The target is an HPt domain-containing protein from Paracoccaceae, possibly a single domain of it: MTMVFEFRPSERIVIDTATLGDLFTRLGDRGAEDFVMETVEAISDTLAEVDGLLRKDRMDEIAPRAQRVSKLSAAIGLTSLARVSRDMGIAARRGDLVAYRAVWERLVRIGDRSLAQVWEVPGLSV

The starting binder is an antibody Fv: VH: QVQLVQSGAEVKKPGASVKVSCKASGYTSTIGPVNWMRQAPGQGLEWMGWIRPSFGVTTYADKFQGRVTFTLDTSISTAYMELSRLRSDDTAVYYCARRYVNRFQKSKEYWGQGTLVTVSS VL: DVVMTQSPLSLPVTLGQPASISCRSSQSLLQLDVLNFLHWYLQKPGQSPQLLIYAASSRASGVPDRFSGSGSGTDFTLKISRVEAEDVGVYYCMQKVQRPRTFGQGTKLEIK

Here is the predicted structure of the unmutated complex.
Amino acid sequence: MTMVFEFRPSERIVIDTATLGDLFTRLGDRGAEDFVMETVEAISDTLAEVDGLLRKDRMDEIAPRAQRVSKLSAAIGLTSLARVSRDMGIAARRGDLVAYRAVWERLVRIGDRSLAQVWEVPGLSV
Amino acid sequence: QVQLVQSGAEVKKPGASVKVSCKASGYTSTIGPVNWMRQAPGQGLEWMGWIRPSFGVTTYADKFQGRVTFTLDTSISTAYMELSRLRSDDTAVYYCARRYVNRFQKSKEYWGQGTLVTVSS
Amino acid sequence: DVVMTQSPLSLPVTLGQPASISCRSSQSLLQLDVLNFLHWYLQKPGQSPQLLIYAASSRASGVPDRFSGSGSGTDFTLKISRVEAEDVGVYYCMQKVQRPRTFGQGTKLEIK
Repeated sequence: MTMVFEFRPSERIVIDTATLGDLFTRLGDRGAEDFVMETVEAISDTLAEVDGLLRKDRMDEIAPRAQRVSKLSAAIGLTSLARVSRDMGIAARRGDLVAYRAVWERLVRIGDRSLAQVWEVPGLSV
Repeated sequence: QVQLVQSGAEVKKPGASVKVSCKASGYTSTIGPVNWMRQAPGQGLEWMGWIRPSFGVTTYADKFQGRVTFTLDTSISTAYMELSRLRSDDTAVYYCARRYVNRFQKSKEYWGQGTLVTVSS
Repeated sequence: DVVMTQSPLSLPVTLGQPASISCRSSQSLLQLDVLNFLHWYLQKPGQSPQLLIYAASSRASGVPDRFSGSGSGTDFTLKISRVEAEDVGVYYCMQKVQRPRTFGQGTKLEIK
């Protein structure tokens, strides 16, 4: 089951509630909440590192960090962020400047919204 | 500049309650909870729990379950910790802390200045 | 509860010399085989704690590069390559894998 929040006609945030349900099953309510909270903080800090690397033209260090964000995002059901972060890693690894810029703009929008919304998912309040 | 400013020191008798405030000033966007810690004189840090800004969902360390309540007043950017049925071993400096995330900048963790609560007969 | 054990508990150091602090956890802090939920804090005299290192090895904003963290799983190390006078205080490791969040006992760093 996918929970969808629609903010603008051209942008949708997809949260995979089945993934979240699996976390609660495997870790219990308290364990799943802790894992989600720490993972959100790790995603946010890793994205801040990527932003810093972009400003310093350290492209070779971006791809592994983008992959980390993608893996962490998928683990807590942030599928939109996971996909765009994967695309960022591919663009960075190839040195494809045109794809890179387009993906970065999407990542900024989706990242801000995904991180803001994870605390609004009702299942995490149980 | 973000700051967390806590209420002043308090002296209480055993059995009483104390309510510590923690006011955030300065503009920032945040997605993280407000954590509460304490530090007894000459001792290390102890985590008491947290409150999330959305829905006011709370988590308390088992040690404090039933005696502590966290609340949040978003209209004045202030978090509160109330500890009841105070004992002498609750004498400590109480801290609030919060991680502020601002759009792909490295996050920064802010701590209040601490509130000394002394519980004595 | 996850027990966090620091050593040494007292660390006198000559100005300009390196310092090293160990932290061991009673269970693994490694999540998803890639992320260690281990943080280091410094509490300077008369001040609130401040974050130094997050996720075992990442320096927090504004932290000098003479501070570094390493380790994974249950064994972690904080190193200061050249101790300066402003580094005096108590260093704590802290885990965020499990509730309650727990801190090490603290390591008091002093200049000889």

The site is mostly helical and rich in acidic residues, with Glu33, Asp34, Glu38, Glu41, Asp45 and Glu49 along one stretch and the basic Arg30 at its near end. Nonpolar surface comes from Phe35, Leu72 and Ala75, which face the light chain, and from Met37, Leu47 and Val108, which face the heavy chain. The target sequence ends in a loop that also lies beside the heavy chain.

Binder residues are marked HC (heavy chain) or LC (light chain), and unmarked residues belong to the target. Numbering is sequential along each chain. The structures are predicted, and every effect is judged from the computed interface, with nothing measured in a lab. Each mutant is made from the running best and compared with it, beginning with the starting Fv.

## Mutant 1: a glycine in CDR-H1

HC p.Gly32Met is expected to leave affinity about the same. The glycine has no stable contact with the target, whereas methionine reaches Glu41. Elsewhere, LC Arg99 gains a hydrogen bond to the backbone of Arg30. Extra contacts do not automatically improve a design, and the starting Fv remains the running best.

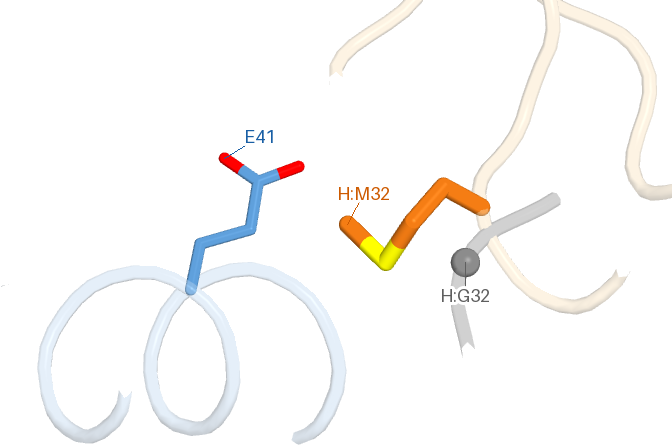
HC p.Gly32Met is shown with the old residue in gray, the new side chain in orange and target Glu41 in blue. Here and below, any dashes link polar atoms that lie close in one sampled model; some don't hold up in repeat predictions, and the text doesn't count them.

## Mutant 2: two aromatics become polar

Together, HC p.Phe55Asp and LC p.Tyr54Asn are expected to enhance affinity greatly, and both are carried forward. In CDR-H2, HC Phe55 only grazes Trp119, Glu120 and Ser125, and the aspartate has no lasting partner. In the framework, LC Tyr54 lies against Asp45 and hydrogen-bonds to Glu49, while the shorter asparagine hydrogen-bonds to Asp45.

The Fv also shifts on the target. HC Ile31 now meets Val126, HC Val101 meets Glu41, and the HC Asn102 backbone bonds to Ser44. HC Pro33 and HC Trp50 leave Met37, and HC Arg52 leaves Trp119. Removing bulky rings may let the Fv settle more favorably, but neither mutation can be credited alone.

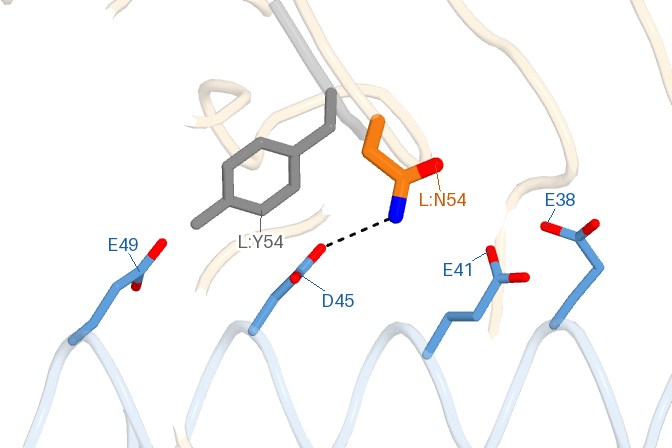
LC p.Tyr54Asn is shown with target Glu38, Glu41, Asp45 and Glu49.

## Mutant 3: a charge in CDR-L3

Little change in affinity is expected from LC p.Arg101Asn. In the running best, the arginine forms a salt bridge with Asp34, and asparagine offers no steady contact in its place. The bridge seems dispensable, perhaps because LC Arg99 also serves this acidic patch. The mutation is not kept.

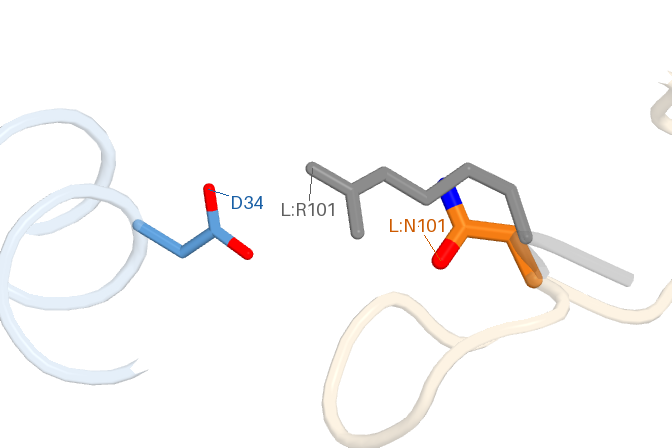
LC p.Arg101Asn is shown beside target Asp34.

## Mutant 4: hydroxyls in CDR-H3

The pair HC p.Val101Thr and HC p.Asn102Ser is expected to have little effect on affinity. Threonine, close to valine in shape, preserves the packing against Glu41 and Trp119 and adds a hydrogen bond to Glu41. Serine merely brushes Ser44, to which the asparagine's backbone is hydrogen-bonded. The gain and loss may cancel, or both may be minor. The running best stands.

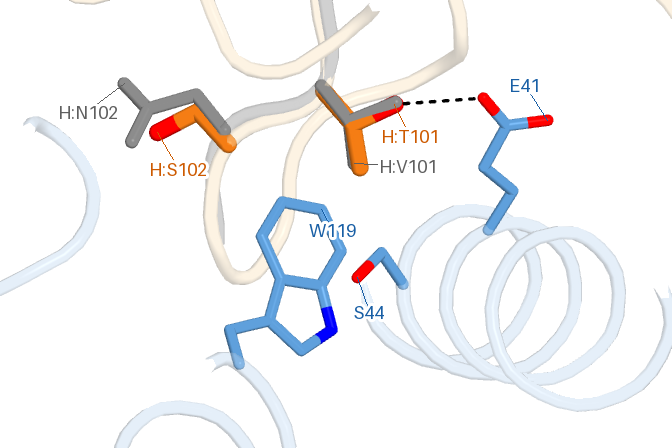
HC p.Val101Thr and HC p.Asn102Ser are shown with target Glu41, Ser44 and Trp119.

## Mutant 5: two arginines in CDR-H3

With HC p.Arg98Leu and HC p.Arg103Ser, affinity is expected to hold roughly steady. HC Arg98 has only a marginal contact with Val126, and leucine has no consistent one. HC Arg103 lies against Asp112 and Leu115 and forms a salt bridge with Asp112, all of which serine trades for a hydrogen bond to that aspartate. Meanwhile, HC Pro33 regains Met37 and HC Ile31 loses Val126. Even against an acidic target, some positive charges appear replaceable. Neither mutation is retained.

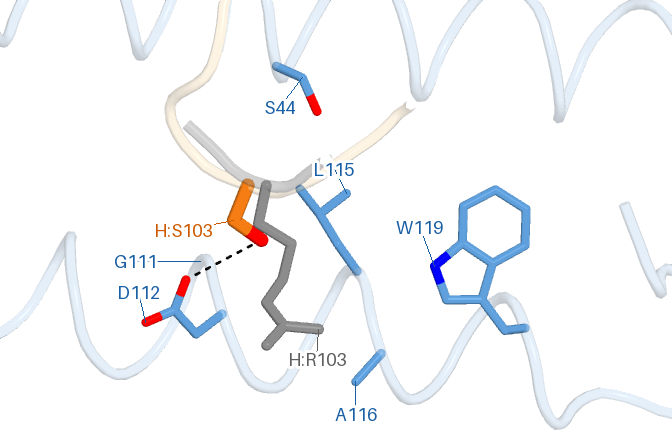
HC p.Arg103Ser is shown among target residues including Asp112, Leu115 and Trp119.

## Mutant 6: tyrosine at HC 103

HC p.Arg103Tyr is expected to be about neutral for affinity, so the arginine stays. Tyrosine gives up the Asp112 salt bridge, rests on Leu115 and Ala116, and hydrogen-bonds to Trp119 and the Leu115 backbone. A ring with a polar tip plausibly recovers about as much as the lost ion pair provides.

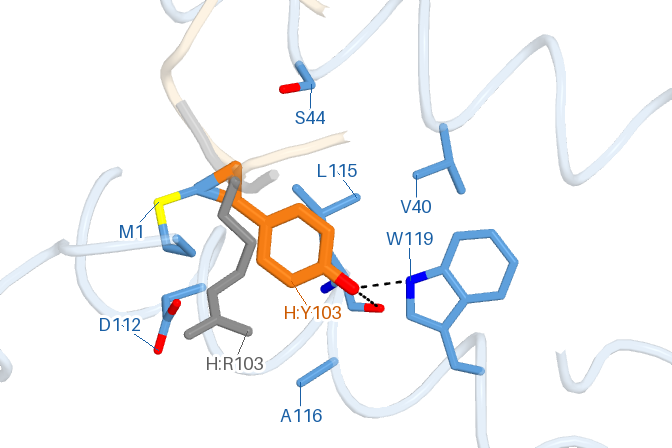
HC p.Arg103Tyr is shown with target residues including Asp112, Leu115, Ala116 and Trp119.

## Mutant 7: methyl groups in CDR-H1

No appreciable shift in affinity is expected when HC p.Ser29Thr is combined with HC p.Gly32Ala. Neither residue at HC 29 engages the target steadily, and alanine loses the glycine's faint touch on Val126. These small additions probably sit too far from the main contacts to matter, and they are not carried forward.

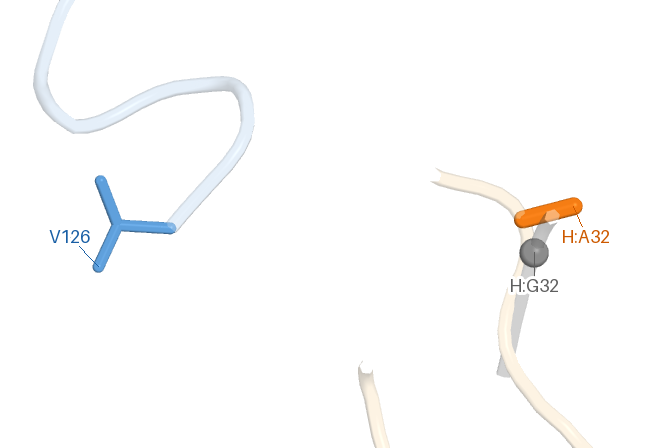
HC p.Gly32Ala is shown with target Val126.

## Mutant 8: aliphatic residues in CDR-H3 and CDR-L1

The combination of HC p.Gln105Val and LC p.Phe37Leu is expected to enhance affinity, and it becomes the running best. The HC Gln105 backbone hydrogen-bonds to Ser44, whereas valine only skims Ser44, Asp45 and Ala48. LC Phe37 presses against Asp34, Phe35 and Glu38, and leucine keeps just Glu38. Elsewhere, HC Pro33 returns to Met37 and LC Val34 loses Ala75.

These contacts, mostly losses, do not explain the improvement. A smaller side chain might fit more easily beside Glu38, but the two mutations are not tested separately.

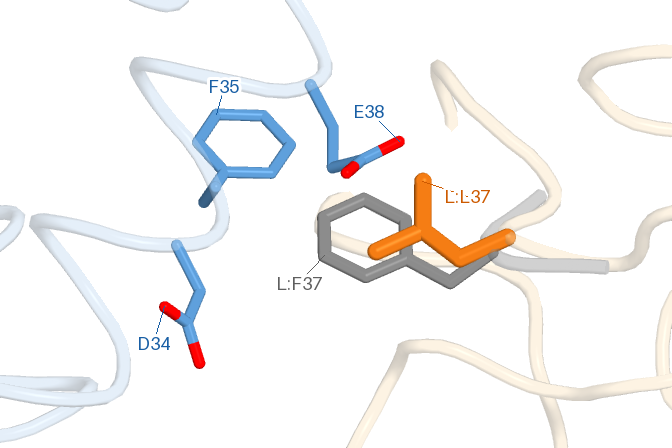
LC p.Phe37Leu is shown with target Asp34, Phe35 and Glu38.

## Mutant 9: phenylalanine at HC 103

Affinity is expected to stay much the same with HC p.Arg103Phe. The ring exchanges the Asp112 salt bridge for packing against Leu47, Gly111, Asp112 and Leu115. LC Leu32 gains Leu23, while HC Pro33 loses Met37. The surface here mixes charged and nonpolar groups, which may be why arginine, tyrosine, phenylalanine and, in a double mutant, serine all fare alike. The running best is unchanged.

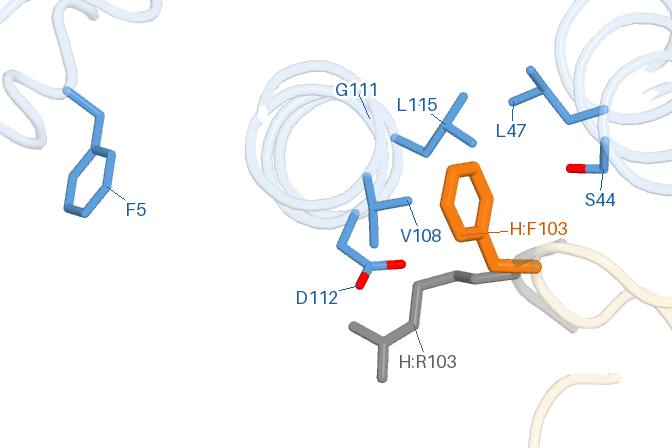
HC p.Arg103Phe is shown among target residues including Leu47, Gly111, Asp112 and Leu115.

## Mutant 10: lysine in CDR-H2

HC p.Arg52Lys is expected to enhance affinity and joins the running best. Both side chains form a salt bridge with Glu33, but lysine also hydrogen-bonds to the Ser125 backbone and lies against Val126. Nearby, HC Ser54 gains hydrogen bonds to the Val126 backbone, including a main-chain pairing.

The charge is conserved, so shape is the likely cause. Lysine's compact amino group may leave room for the target's terminal loop to lie along CDR-H2, where arginine's broad guanidinium group does not.

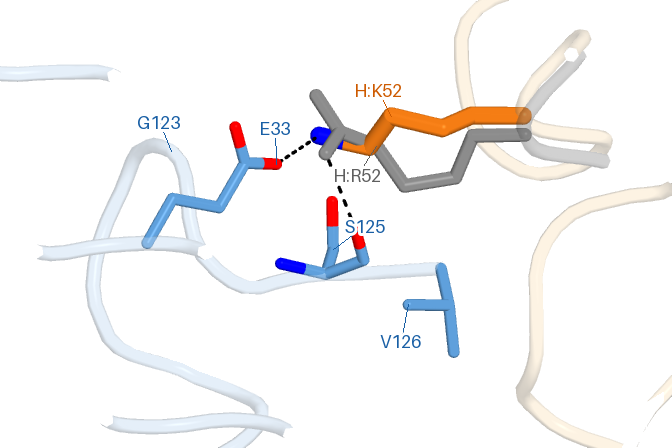
HC p.Arg52Lys is shown with target Glu33, Gly123, Ser125 and Val126.

## Mutant 11: two tyrosines in CDR-L1

Introducing LC p.Asp33Tyr with LC p.Leu35Tyr is expected to reduce affinity sharply, and both are dropped. In the running best, the LC Asp33 backbone bonds to Lys71, and LC Leu35 nestles among Glu38, Thr39, Ala42 and Leu72. The mutant cannot be placed reliably on the target, so its contacts are unknown. Crowding in the leucine's niche is a reasonable guess, although either tyrosine could be responsible.

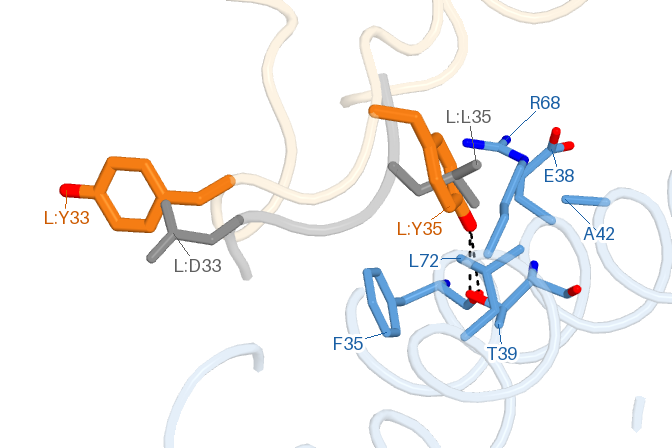
LC p.Asp33Tyr and LC p.Leu35Tyr are shown with target Phe35, Glu38, Thr39, Ala42, Arg68 and Leu72.

## Mutant 12: lysine in CDR-L3

LC p.Arg99Lys is expected to reduce affinity greatly and is not kept. The arginine lies against Arg30, despite their like charges, and forms salt bridges with both Glu33 and Asp34. Lysine holds only Asp34, and LC His39 loses its hydrogen bond to Glu38.

A flat guanidinium group can span neighboring carboxylates and stack against another arginine, which probably explains why charge alone is insufficient. The same substitution is favored at HC 52, so whether an exchange is conservative depends on its surroundings.

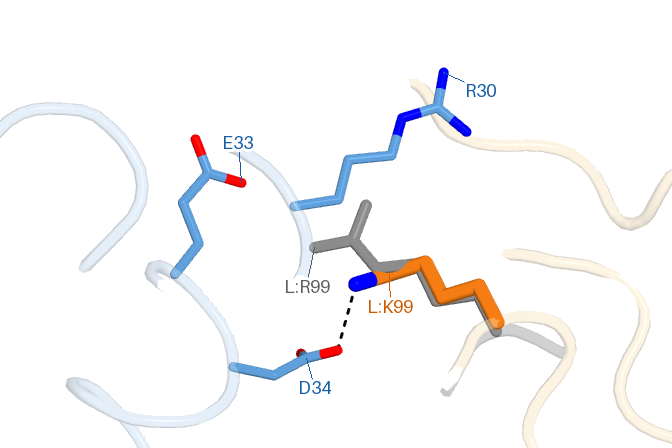
LC p.Arg99Lys is shown with target Arg30, Glu33 and Asp34.

## Mutant 13: CDR-H1 and CDR-L3 together

Pairing HC p.Pro33Glu with LC p.Arg99His is expected to reduce affinity, leaving the running best as it is. The proline rests on Met37 and Val126, whereas glutamate loses both and brings a negative charge close to Asp34. Histidine still touches Arg30, but replaces the arginine's salt bridges with a hydrogen bond to Asp34.

HC Thr59 gains contact with Arg30, while HC Lys52 and HC Ser54 lose their hydrogen bonds to the terminal loop's backbone. Repulsion, lost ion pairs and a looser loop may all contribute, and their shares cannot be separated.

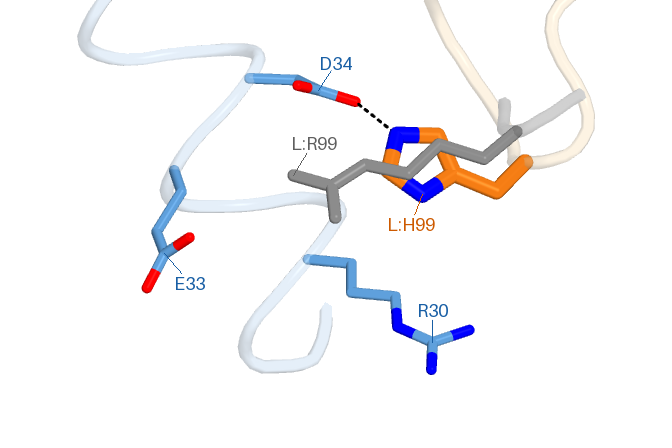
LC p.Arg99His is shown with target Arg30, Glu33 and Asp34.

## Mutant 14: a ring and a charge in CDR-L1

A large reduction in affinity is expected from LC p.Val34Tyr together with LC p.Leu37Lys, and neither is retained. The valine sits among Phe35, Lys71, Leu72 and Ala75, but tyrosine finds no stable contact. Lysine, like leucine, lies against Glu38.

LC Asp33 now touches Phe35 and Leu72 and hydrogen-bonds to Thr39, while HC Ser54 loses its hold on Val126. This suggests that CDR-L1 rearranges and presents an aspartate to a surface better suited to valine, though the lysine may share the blame.

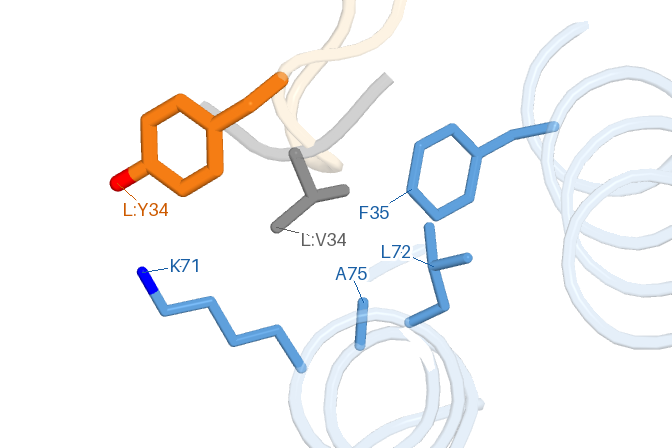
LC p.Val34Tyr is shown with target Phe35, Lys71, Leu72 and Ala75.

## The overall best and what the target favors

Mutant 10 ranks highest in the series: VH: QVQLVQSGAEVKKPGASVKVSCKASGYTSTIGPVNWMRQAPGQGLEWMGWIKPSDGVTTYADKFQGRVTFTLDTSISTAYMELSRLRSDDTAVYYCARRYVNRFVKSKEYWGQGTLVTVSS VL: DVVMTQSPLSLPVTLGQPASISCRSSQSLLQLDVLNLLHWYLQKPGQSPQLLINAASSRASGVPDRFSGSGSGTDFTLKISRVEAEDVGVYYCMQKVQRPRTFGQGTKLEIK

It carries HC p.Arg52Lys, HC p.Phe55Asp, HC p.Gln105Val, LC p.Phe37Leu and LC p.Tyr54Asn. Its interface is predicted with confidence, and its expected affinity is far above that of the starting Fv.

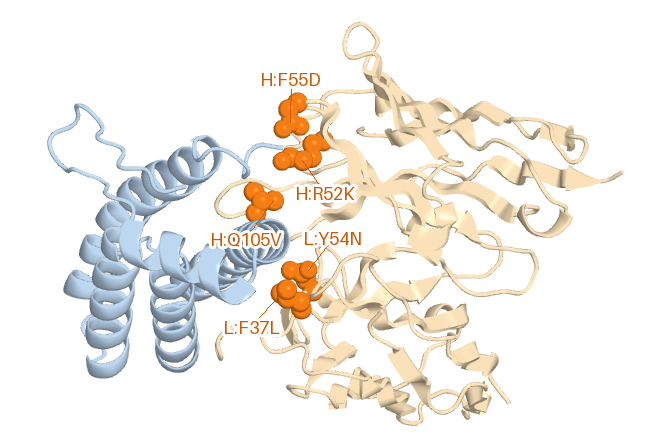
The whole final complex is shown with the target in pale blue, the binder in pale orange and the side chains that differ from the start as orange spheres.

The predictions favor precisely placed basic and polar groups along the acidic helix. The clearest cases are arginine at LC 99, spanning Glu33 and Asp34, and lysine at HC 52, which pairs with Glu33 and holds the terminal loop alongside HC Ser54. The best model also matches LC Lys96 and LC His39 with Glu38, HC Arg99 with Glu41, LC Asn54 and HC Ser107 with Asp45, and HC Lys106 with Glu49, although none of these is tested alone.

For packing, the favored design uses modest aliphatic side chains at LC 34, 35 and 37 and proline at HC 33, on evidence from double mutants. HC Phe104, which is never varied, covers Leu47, Trp104 and Val108. HC 32, HC 103 and LC 101 tolerate the alternatives tried.

The predictions argue against replacing LC Arg99 and, less specifically, against combinations that put large aromatics into CDR-L1 or an acidic side chain beside Asp34. Across this site, they favor side chains whose shape fits their position over simply adding charge or bulk.